The target was the [ribosomal protein bS18]-alanine N-acetyltransferase of a Porticoccaceae bacterium.

Target sequence: MISFRSMQTDDLQDLLIIEQMNSFSPWTSSQFTEAHNYIYVLLCESVVIGFVALTQSYDQAELQNFSIHRDYQNLGYGKRLLDFAFQHLSRDVKTIFLEVRVSNFTAIRLYHNLGFEEIGNRRDYYQTEFGREDALIMSVDINGS

Starting minibinder sequence: MKYANKLLELLERMKAEADLFPNLQAFKLQILKEYYEIFKAAKRDGASDEDMEAMDEIRWELFDLIDEFKAAHQ

Predicted complex (target, then binder):
């Protein structure tokens, strides 16, 4: 029922829908296309219901975007998608970084459960409906680091 | 102030070397990588409260460099 794979071109419309339902500042079609080689998707019965964009630069990876369809949230699928994506990082990767809205308590809890720790904030990084909010920077060492 | 001094040295070096980085992503990831190593060492070694407070103040300046780089290189 649940499966995971790399993004395919035909997934683009489904990714845009999921991004637009969950994000105040959704990624554009161009951003998804530019990142397509770094995107893994989550499927329920052949329907795309989530994605993660996970780039790698030498010994570091960055979780650039992560979203689960609203109707499938809080069912443990996010953790399963991230586990799948992290297992596909090259063995050279030693550290994963991410930035997350300080108000996104559900995601922060998930990242803590995956071993991420809070290392600092960036001021007024994210746009909100009524202003701006900080990004929390989180990091985890992997692959024997 | 062992760890605050290390972080101050990082801050000053990243200010001086900003023009050597090809893009925002490279600059950001270098700052985060080096900061994280200092952060872990400070936690592991039980850095004093005074050292940690000074580190926090320097960290804000260090992370602000990322935004300054973005503004200067758009």

All structures here were computed, and the effects on binding are predictions that no experiment has tested.

The first candidate substituted Tyr35 to Glu in the binder's second helix and was far less likely to bind than the starting design, by the model. The tyrosine had rested against target Ile119 and hydrogen-bonded to its backbone. With glutamate, the binder could not be placed reliably. Trading an aromatic ring for a negative charge beside a hydrophobic side chain was probably costly, and the starting design remained the current lead.

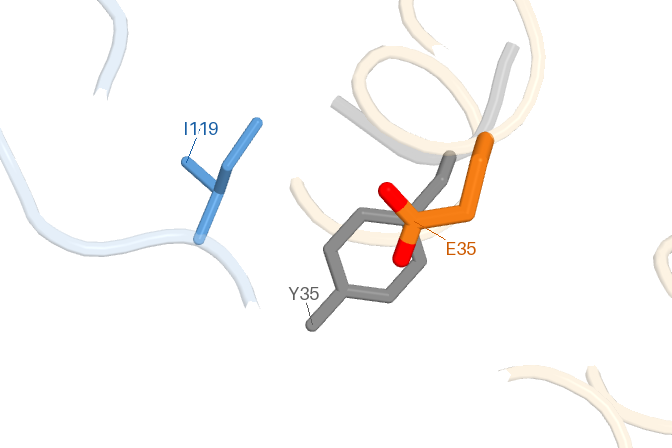
Tyr35 to Glu near target Ile119, with the old side chain in gray, the new one in orange and target residues in blue. Here and below, any dashes link polar atoms that lie close in one sampled model; a bond that most other predictions lack is treated as absent in the text.

Lys40 to Arg, further along the same helix, was predicted to diminish binding and was not kept. Both side chains formed a salt bridge with target Asp141, so the contacts did not explain the decline.

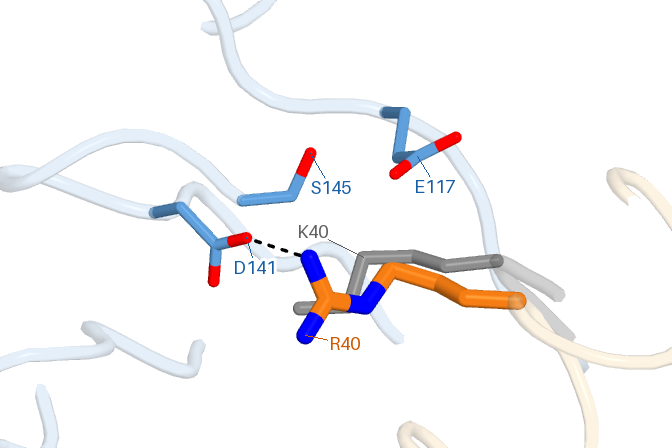
Lys40 to Arg, with target Glu117, Asp141 and Ser145.

Substituting Phe39 to Trp, also in the second helix, left predicted binding essentially unchanged. The larger ring preserved the phenylalanine's contact with target Ile119 and reached target Glu117 as well. The site apparently had room for extra bulk without rewarding it, and the current lead stood.

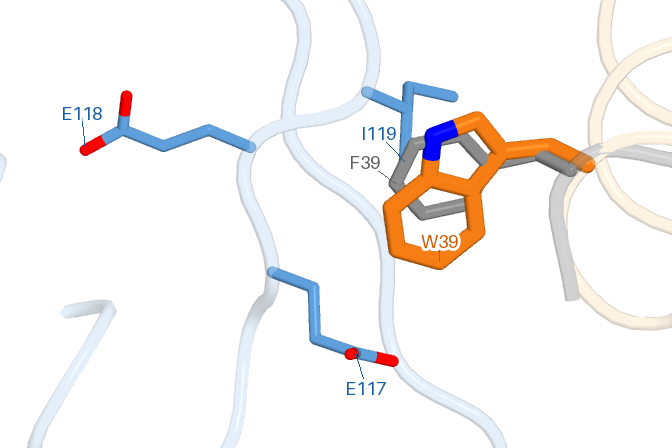
Phe39 to Trp, with target Glu117, Glu118 and Ile119.

The next candidate combined Lys33 to Arg with Tyr35 to Phe and was less likely to bind, by the model. Arg33, in the second helix, retained the salt bridge to target Asp59 and added a hydrogen bond to target Gln60. Phe35 still touched target Ile119 but lacked the hydroxyl needed to bond to its backbone. In the binder's third helix, Arg59 lost its hydrogen bond to the backbone of target Asn121, and Phe63 lost contact with target Asn121 and Arg122. The cost could not be divided between the substitutions, and neither was retained.

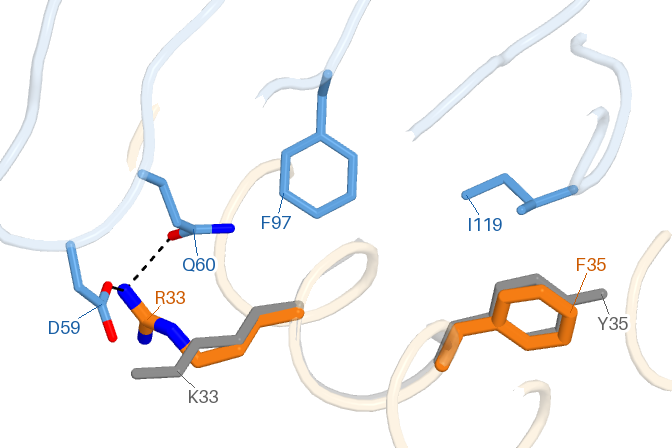
Lys33 to Arg and Tyr35 to Phe, with target Asp59, Gln60, Phe97 and Ile119.

Lys33 to Glu together with Lys43 to Glu was predicted to diminish binding severely. These second-helix lysines had formed salt bridges with target Asp59 and Glu117, respectively, and the candidate yielded no trustworthy bound arrangement. Each reversal would set one carboxylate against another, making repulsion a plausible cause, although their separate effects were unknown. The pair was discarded.

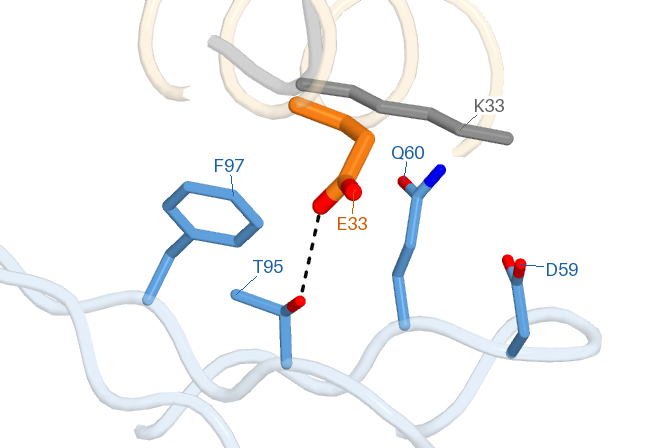
Lys33 to Glu, with target Asp59, Gln60, Thr95 and Phe97.

A candidate carrying Leu32 to Val and Lys33 to Arg was less likely to bind than the current lead, by the model. Val32 still met target Phe97, and Arg33 kept the bridge to target Asp59 but not the contact with target Gln60. Binder Lys28 and Leu29 now touched target Phe97 while binder Tyr36 ceased to, and hydrogen bonds from binder Leu29 to target Gln60 and binder Arg59 to target Asn121 disappeared. The shorter valine may have changed how the helix settled around the ring, but its effect was not isolated. Both substitutions were dropped.

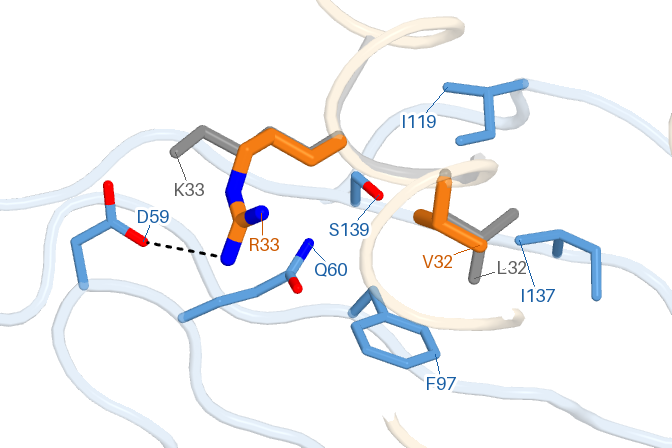
Leu32 to Val and Lys33 to Arg, with target Asp59, Gln60, Phe97 and Ile119.

With Lys40 to Ile, predicted binding diminished sharply. The salt bridge to target Asp141 vanished, and the isoleucine only grazed target Glu117. Binder Tyr36 also moved its hydrogen bond from target Glu117 to Asp141. A short hydrophobic side chain seemed poorly suited to this acidic patch, and lysine stayed.

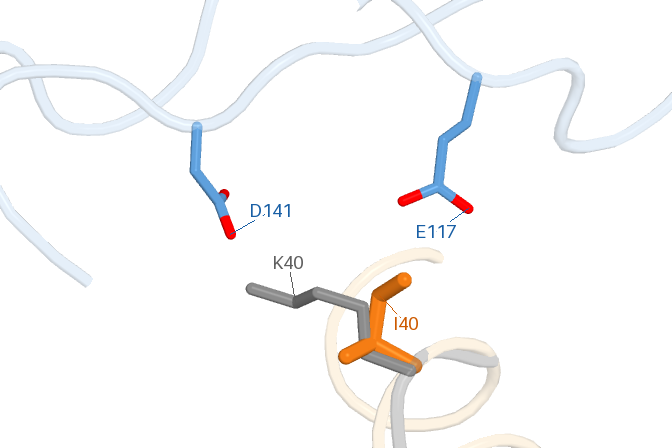
Lys40 to Ile, with target Glu117 and Asp141.

Phe39 to Gln made the binder less likely to bind, by the model. Glutamine maintained contact with target Ile119 and added a hydrogen bond to its backbone. Since tryptophan had been tolerated, the likely explanation was that a broad nonpolar surface mattered more here than an extra polar bond. The substitution was not adopted.

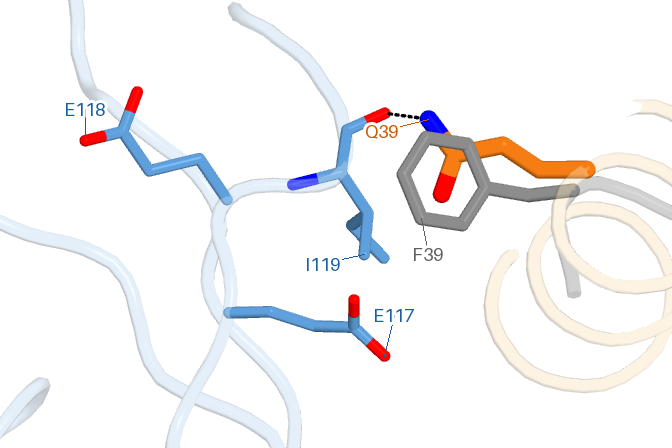
Phe39 to Gln, with target Glu117, Glu118 and Ile119.

Tyr35 to Phe, this time alone, was predicted to diminish binding. The ring remained against target Ile119, but the backbone hydrogen bond was gone, as was the contact between binder Phe63 and target Asn121. Because only a hydroxyl had been removed, the result suggested that this group helped anchor the helix to the target strand. Tyrosine was retained.

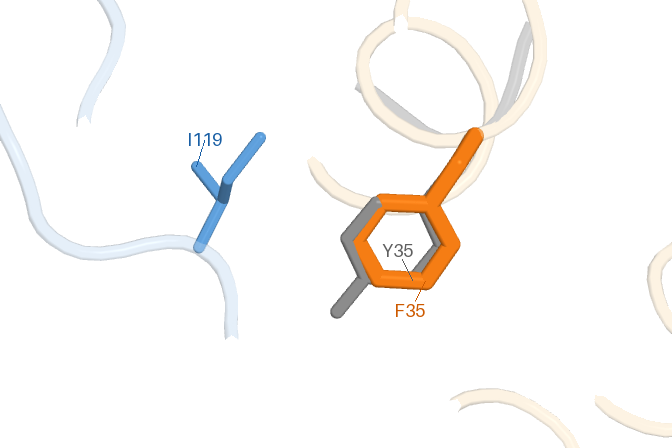
Tyr35 to Phe beside target Ile119.

Trp60 to Gln, in the binder's third helix, was predicted to boost binding. Tryptophan had lain against target Asn121 and Arg123 without hydrogen bonding. Glutamine bonded to the backbone of both and to the Asn121 side chain, while still touching Arg123. Binder Glu57 also gained a salt bridge to target Arg123, although binder Phe63 lost contact with target Asn121 and binder Ile66 with target Arg122. An amide can both donate and accept hydrogen bonds, which probably suited this polar junction of strand and loop better than a bulky ring. This candidate became the current lead.

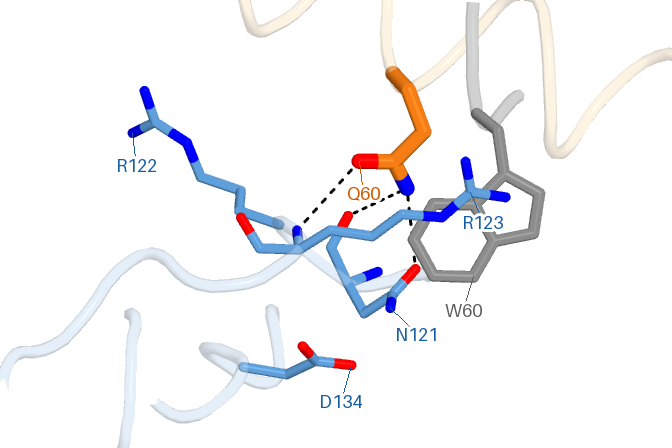
Trp60 to Gln, with target Asn121, Arg122, Arg123 and Asp134.

On that background, Phe39 to Gly gave a candidate much less likely to bind, by the model. Glycine made no lasting contact where the ring had covered target Ile119. Binder Glu57 lost its bridge to target Arg123, and binder Arg59 lost its contact with target Gly120 and its bond to the Asn121 backbone. New contacts elsewhere, including binder Leu32 with target Ile137, evidently did not compensate. The result again pointed to a need for nonpolar bulk, and glycine may also have loosened the helix. Phenylalanine stayed.

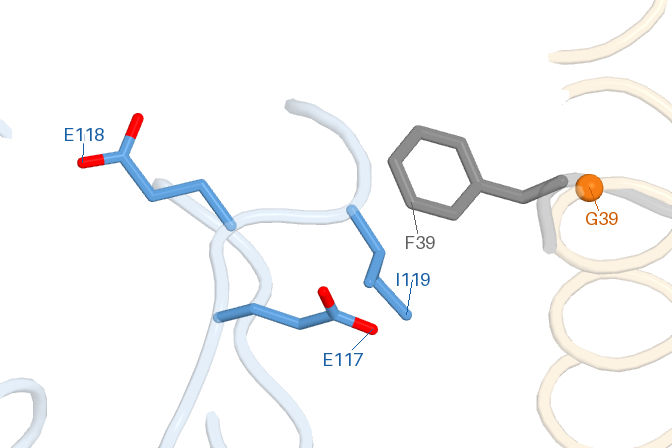
Phe39 to Gly, with target Glu117, Glu118 and Ile119.

Combining Leu29 to Pro with Phe39 to Leu was predicted to diminish binding greatly. Leu29, in the second helix, had touched target Ser57 and Gln60, with a backbone hydrogen bond to the latter. Proline merely brushed target Ser57 and Tyr58, while Leu39 contacted target Ile119 and Ile137. The binder shifted on the target, separating its Gln25 from target Thr55 and its Lys28 from target Glu62. Proline lacks a backbone amide hydrogen and tends to distort helices, making it a plausible but unproven cause. The current lead was unchanged.

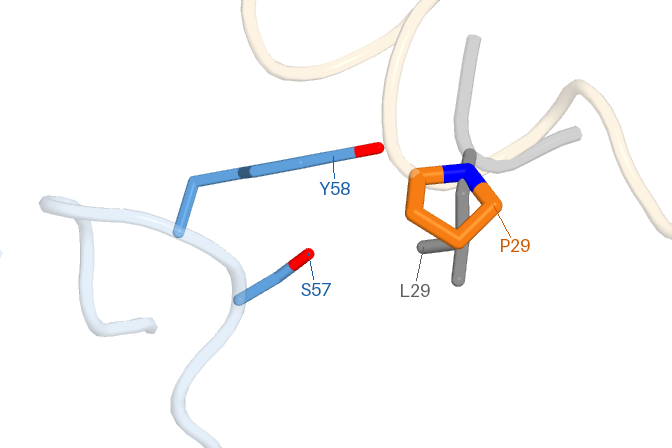
Leu29 to Pro near target Ser57 and Tyr58, with the old binder superimposed on the new pose.

By the model, a candidate with Leu29 to Ile and Arg59 to Trp was less likely to bind. Ile29 touched target Gln60 but gave up the hydrogen bond and the contact with target Ser57. Trp59 kept the bond to the backbone of target Asn121 and reached target Ile137, but lost the arginine's contact with target Gly120 and its bond to the Asn121 side chain. Binder Gln60 lost its bond to that side chain too, while binder Asp56 gained a salt bridge to target Arg123. Either substitution could have been responsible, and neither was carried forward.

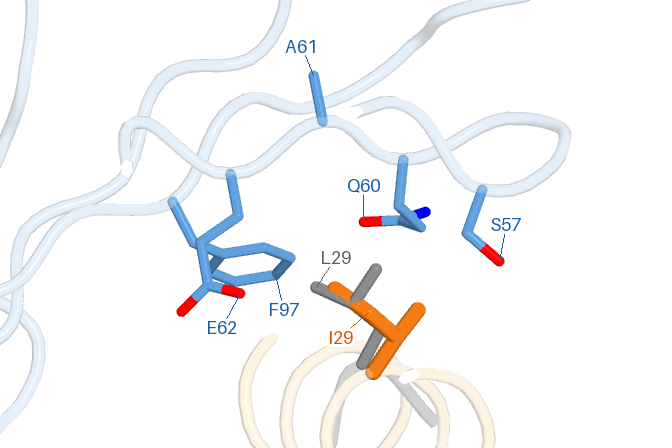
Leu29 to Ile, with target Ser57, Gln60, Ala61, Glu62 and Phe97.

Predicted binding diminished with Lys28 to Trp in the second helix. The lysine had bridged target Glu62 and Glu99, despite lying near the positive target Arg122. Tryptophan hydrogen-bonded to Glu99 and rested against Arg122, but could not form salt bridges. Binder Glu57 also lost its bridge to target Arg123, and binder Gln60 its bond to that residue's backbone. Attraction to the glutamates appeared to outweigh the nearby repulsion, and lysine was kept.

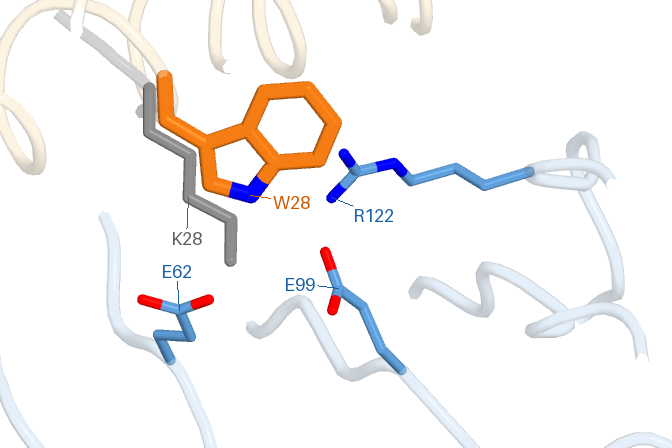
Lys28 to Trp, with target Glu62, Glu99 and Arg122.

Tyr36 to Leu, in the second helix, made the binder more likely to bind, by the model. Tyrosine had spread across target Thr95, Phe97, Ile119, Ser139 and Asp141 and hydrogen-bonded to target Glu117. Leucine touched only Phe97 and Ile119, and binder Lys43 lost its salt bridge to target Glu117. These losses did not explain the gain, though a compact, helix-favoring side chain may have fitted the hydrophobic patch more comfortably. The candidate took over as the current lead.

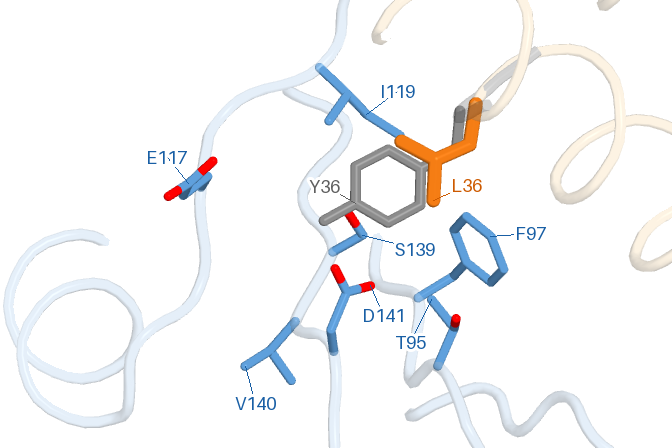
Tyr36 to Leu, with target Thr95, Phe97, Glu117, Ile119, Ser139 and Asp141.

Gln25 to Thr, paired with Lys40 to Arg, was predicted to boost binding. Both positions lay in the second helix. Threonine surrendered the glutamine's hydrogen bond to target Thr55 and only skimmed the target nearby, while binder Leu29 gained contacts with target Gln56 and Ala61. Arg40 bridged both target Glu117 and Asp141, whereas lysine had reached only Asp141. The same arginine had been unfavorable in the starting design, where binder Tyr36 and Lys43 engaged Glu117, so it may have benefited from that carboxylate becoming free. Neither substitution was tested alone on this background, and both were kept.

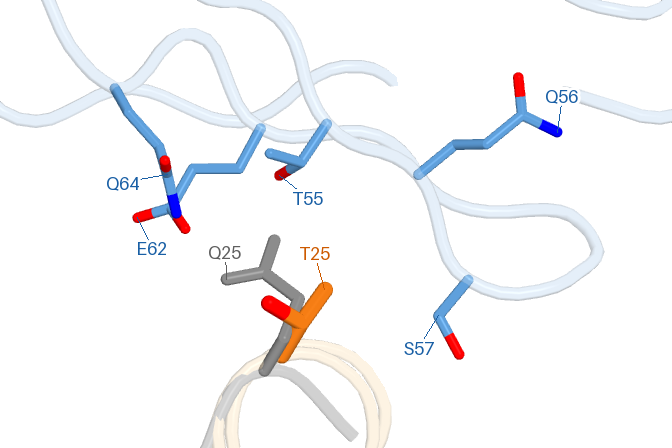
Gln25 to Thr, with target Thr55, Gln56, Ser57, Glu62 and Gln64.

That candidate was the best overall, carrying Gln25 to Thr, Tyr36 to Leu, Lys40 to Arg and Trp60 to Gln. By the model, it was far more likely to bind than the starting design, and its interface was predicted with confidence.

Final sequence: MKYANKLLELLERMKAEADLFPNLTAFKLQILKEYLEIFRAAKRDGASDEDMEAMDEIRQELFDLIDEFKAAHQ

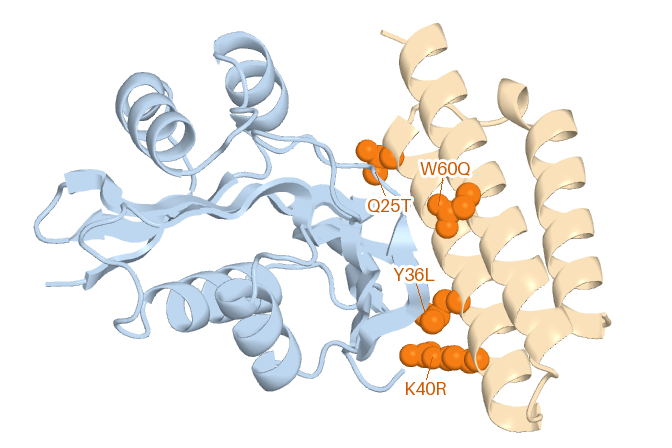
The final complex, with the target in pale blue, the binder in pale orange and side chains that differ from the start as orange spheres.

The predictions favored a binder whose second helix covered target Phe97 and Ile119 with nonpolar side chains: leucines at 32 and 36, an aromatic ring at 39, and a tyrosine at 35 to bond to the Ile119 backbone. Binder Leu29 extended this surface toward target Ser57 and Gln60. Around it, the target's acidic residues called for positive partners, with binder Lys28 at Glu62 and Glu99, Lys33 at Asp59, and position 40 at Asp141, where arginine was favored only alongside Thr25, Leu36 and Gln60. On the third helix, the predictions favored hydrogen-bonding side chains, especially glutamine at 60, along target Asn121 to Arg123. Binder Arg59 shared that network, while Phe63 lay against target Arg122 and Ile137, and Glu57 and Asp67 paired with target Arg123 and Arg122, respectively, though these last three positions were never varied.

The predictions disfavored removing or reversing the positive charges that faced the acidic residues, replacing Tyr35, and putting glycine or glutamine at 39. Proline at 29 also warranted caution, although it was tested only in combination. Additional contacts were not reliably rewarded, and at both 36 and 60 a smaller side chain with suitable chemistry was favored over a large aromatic one.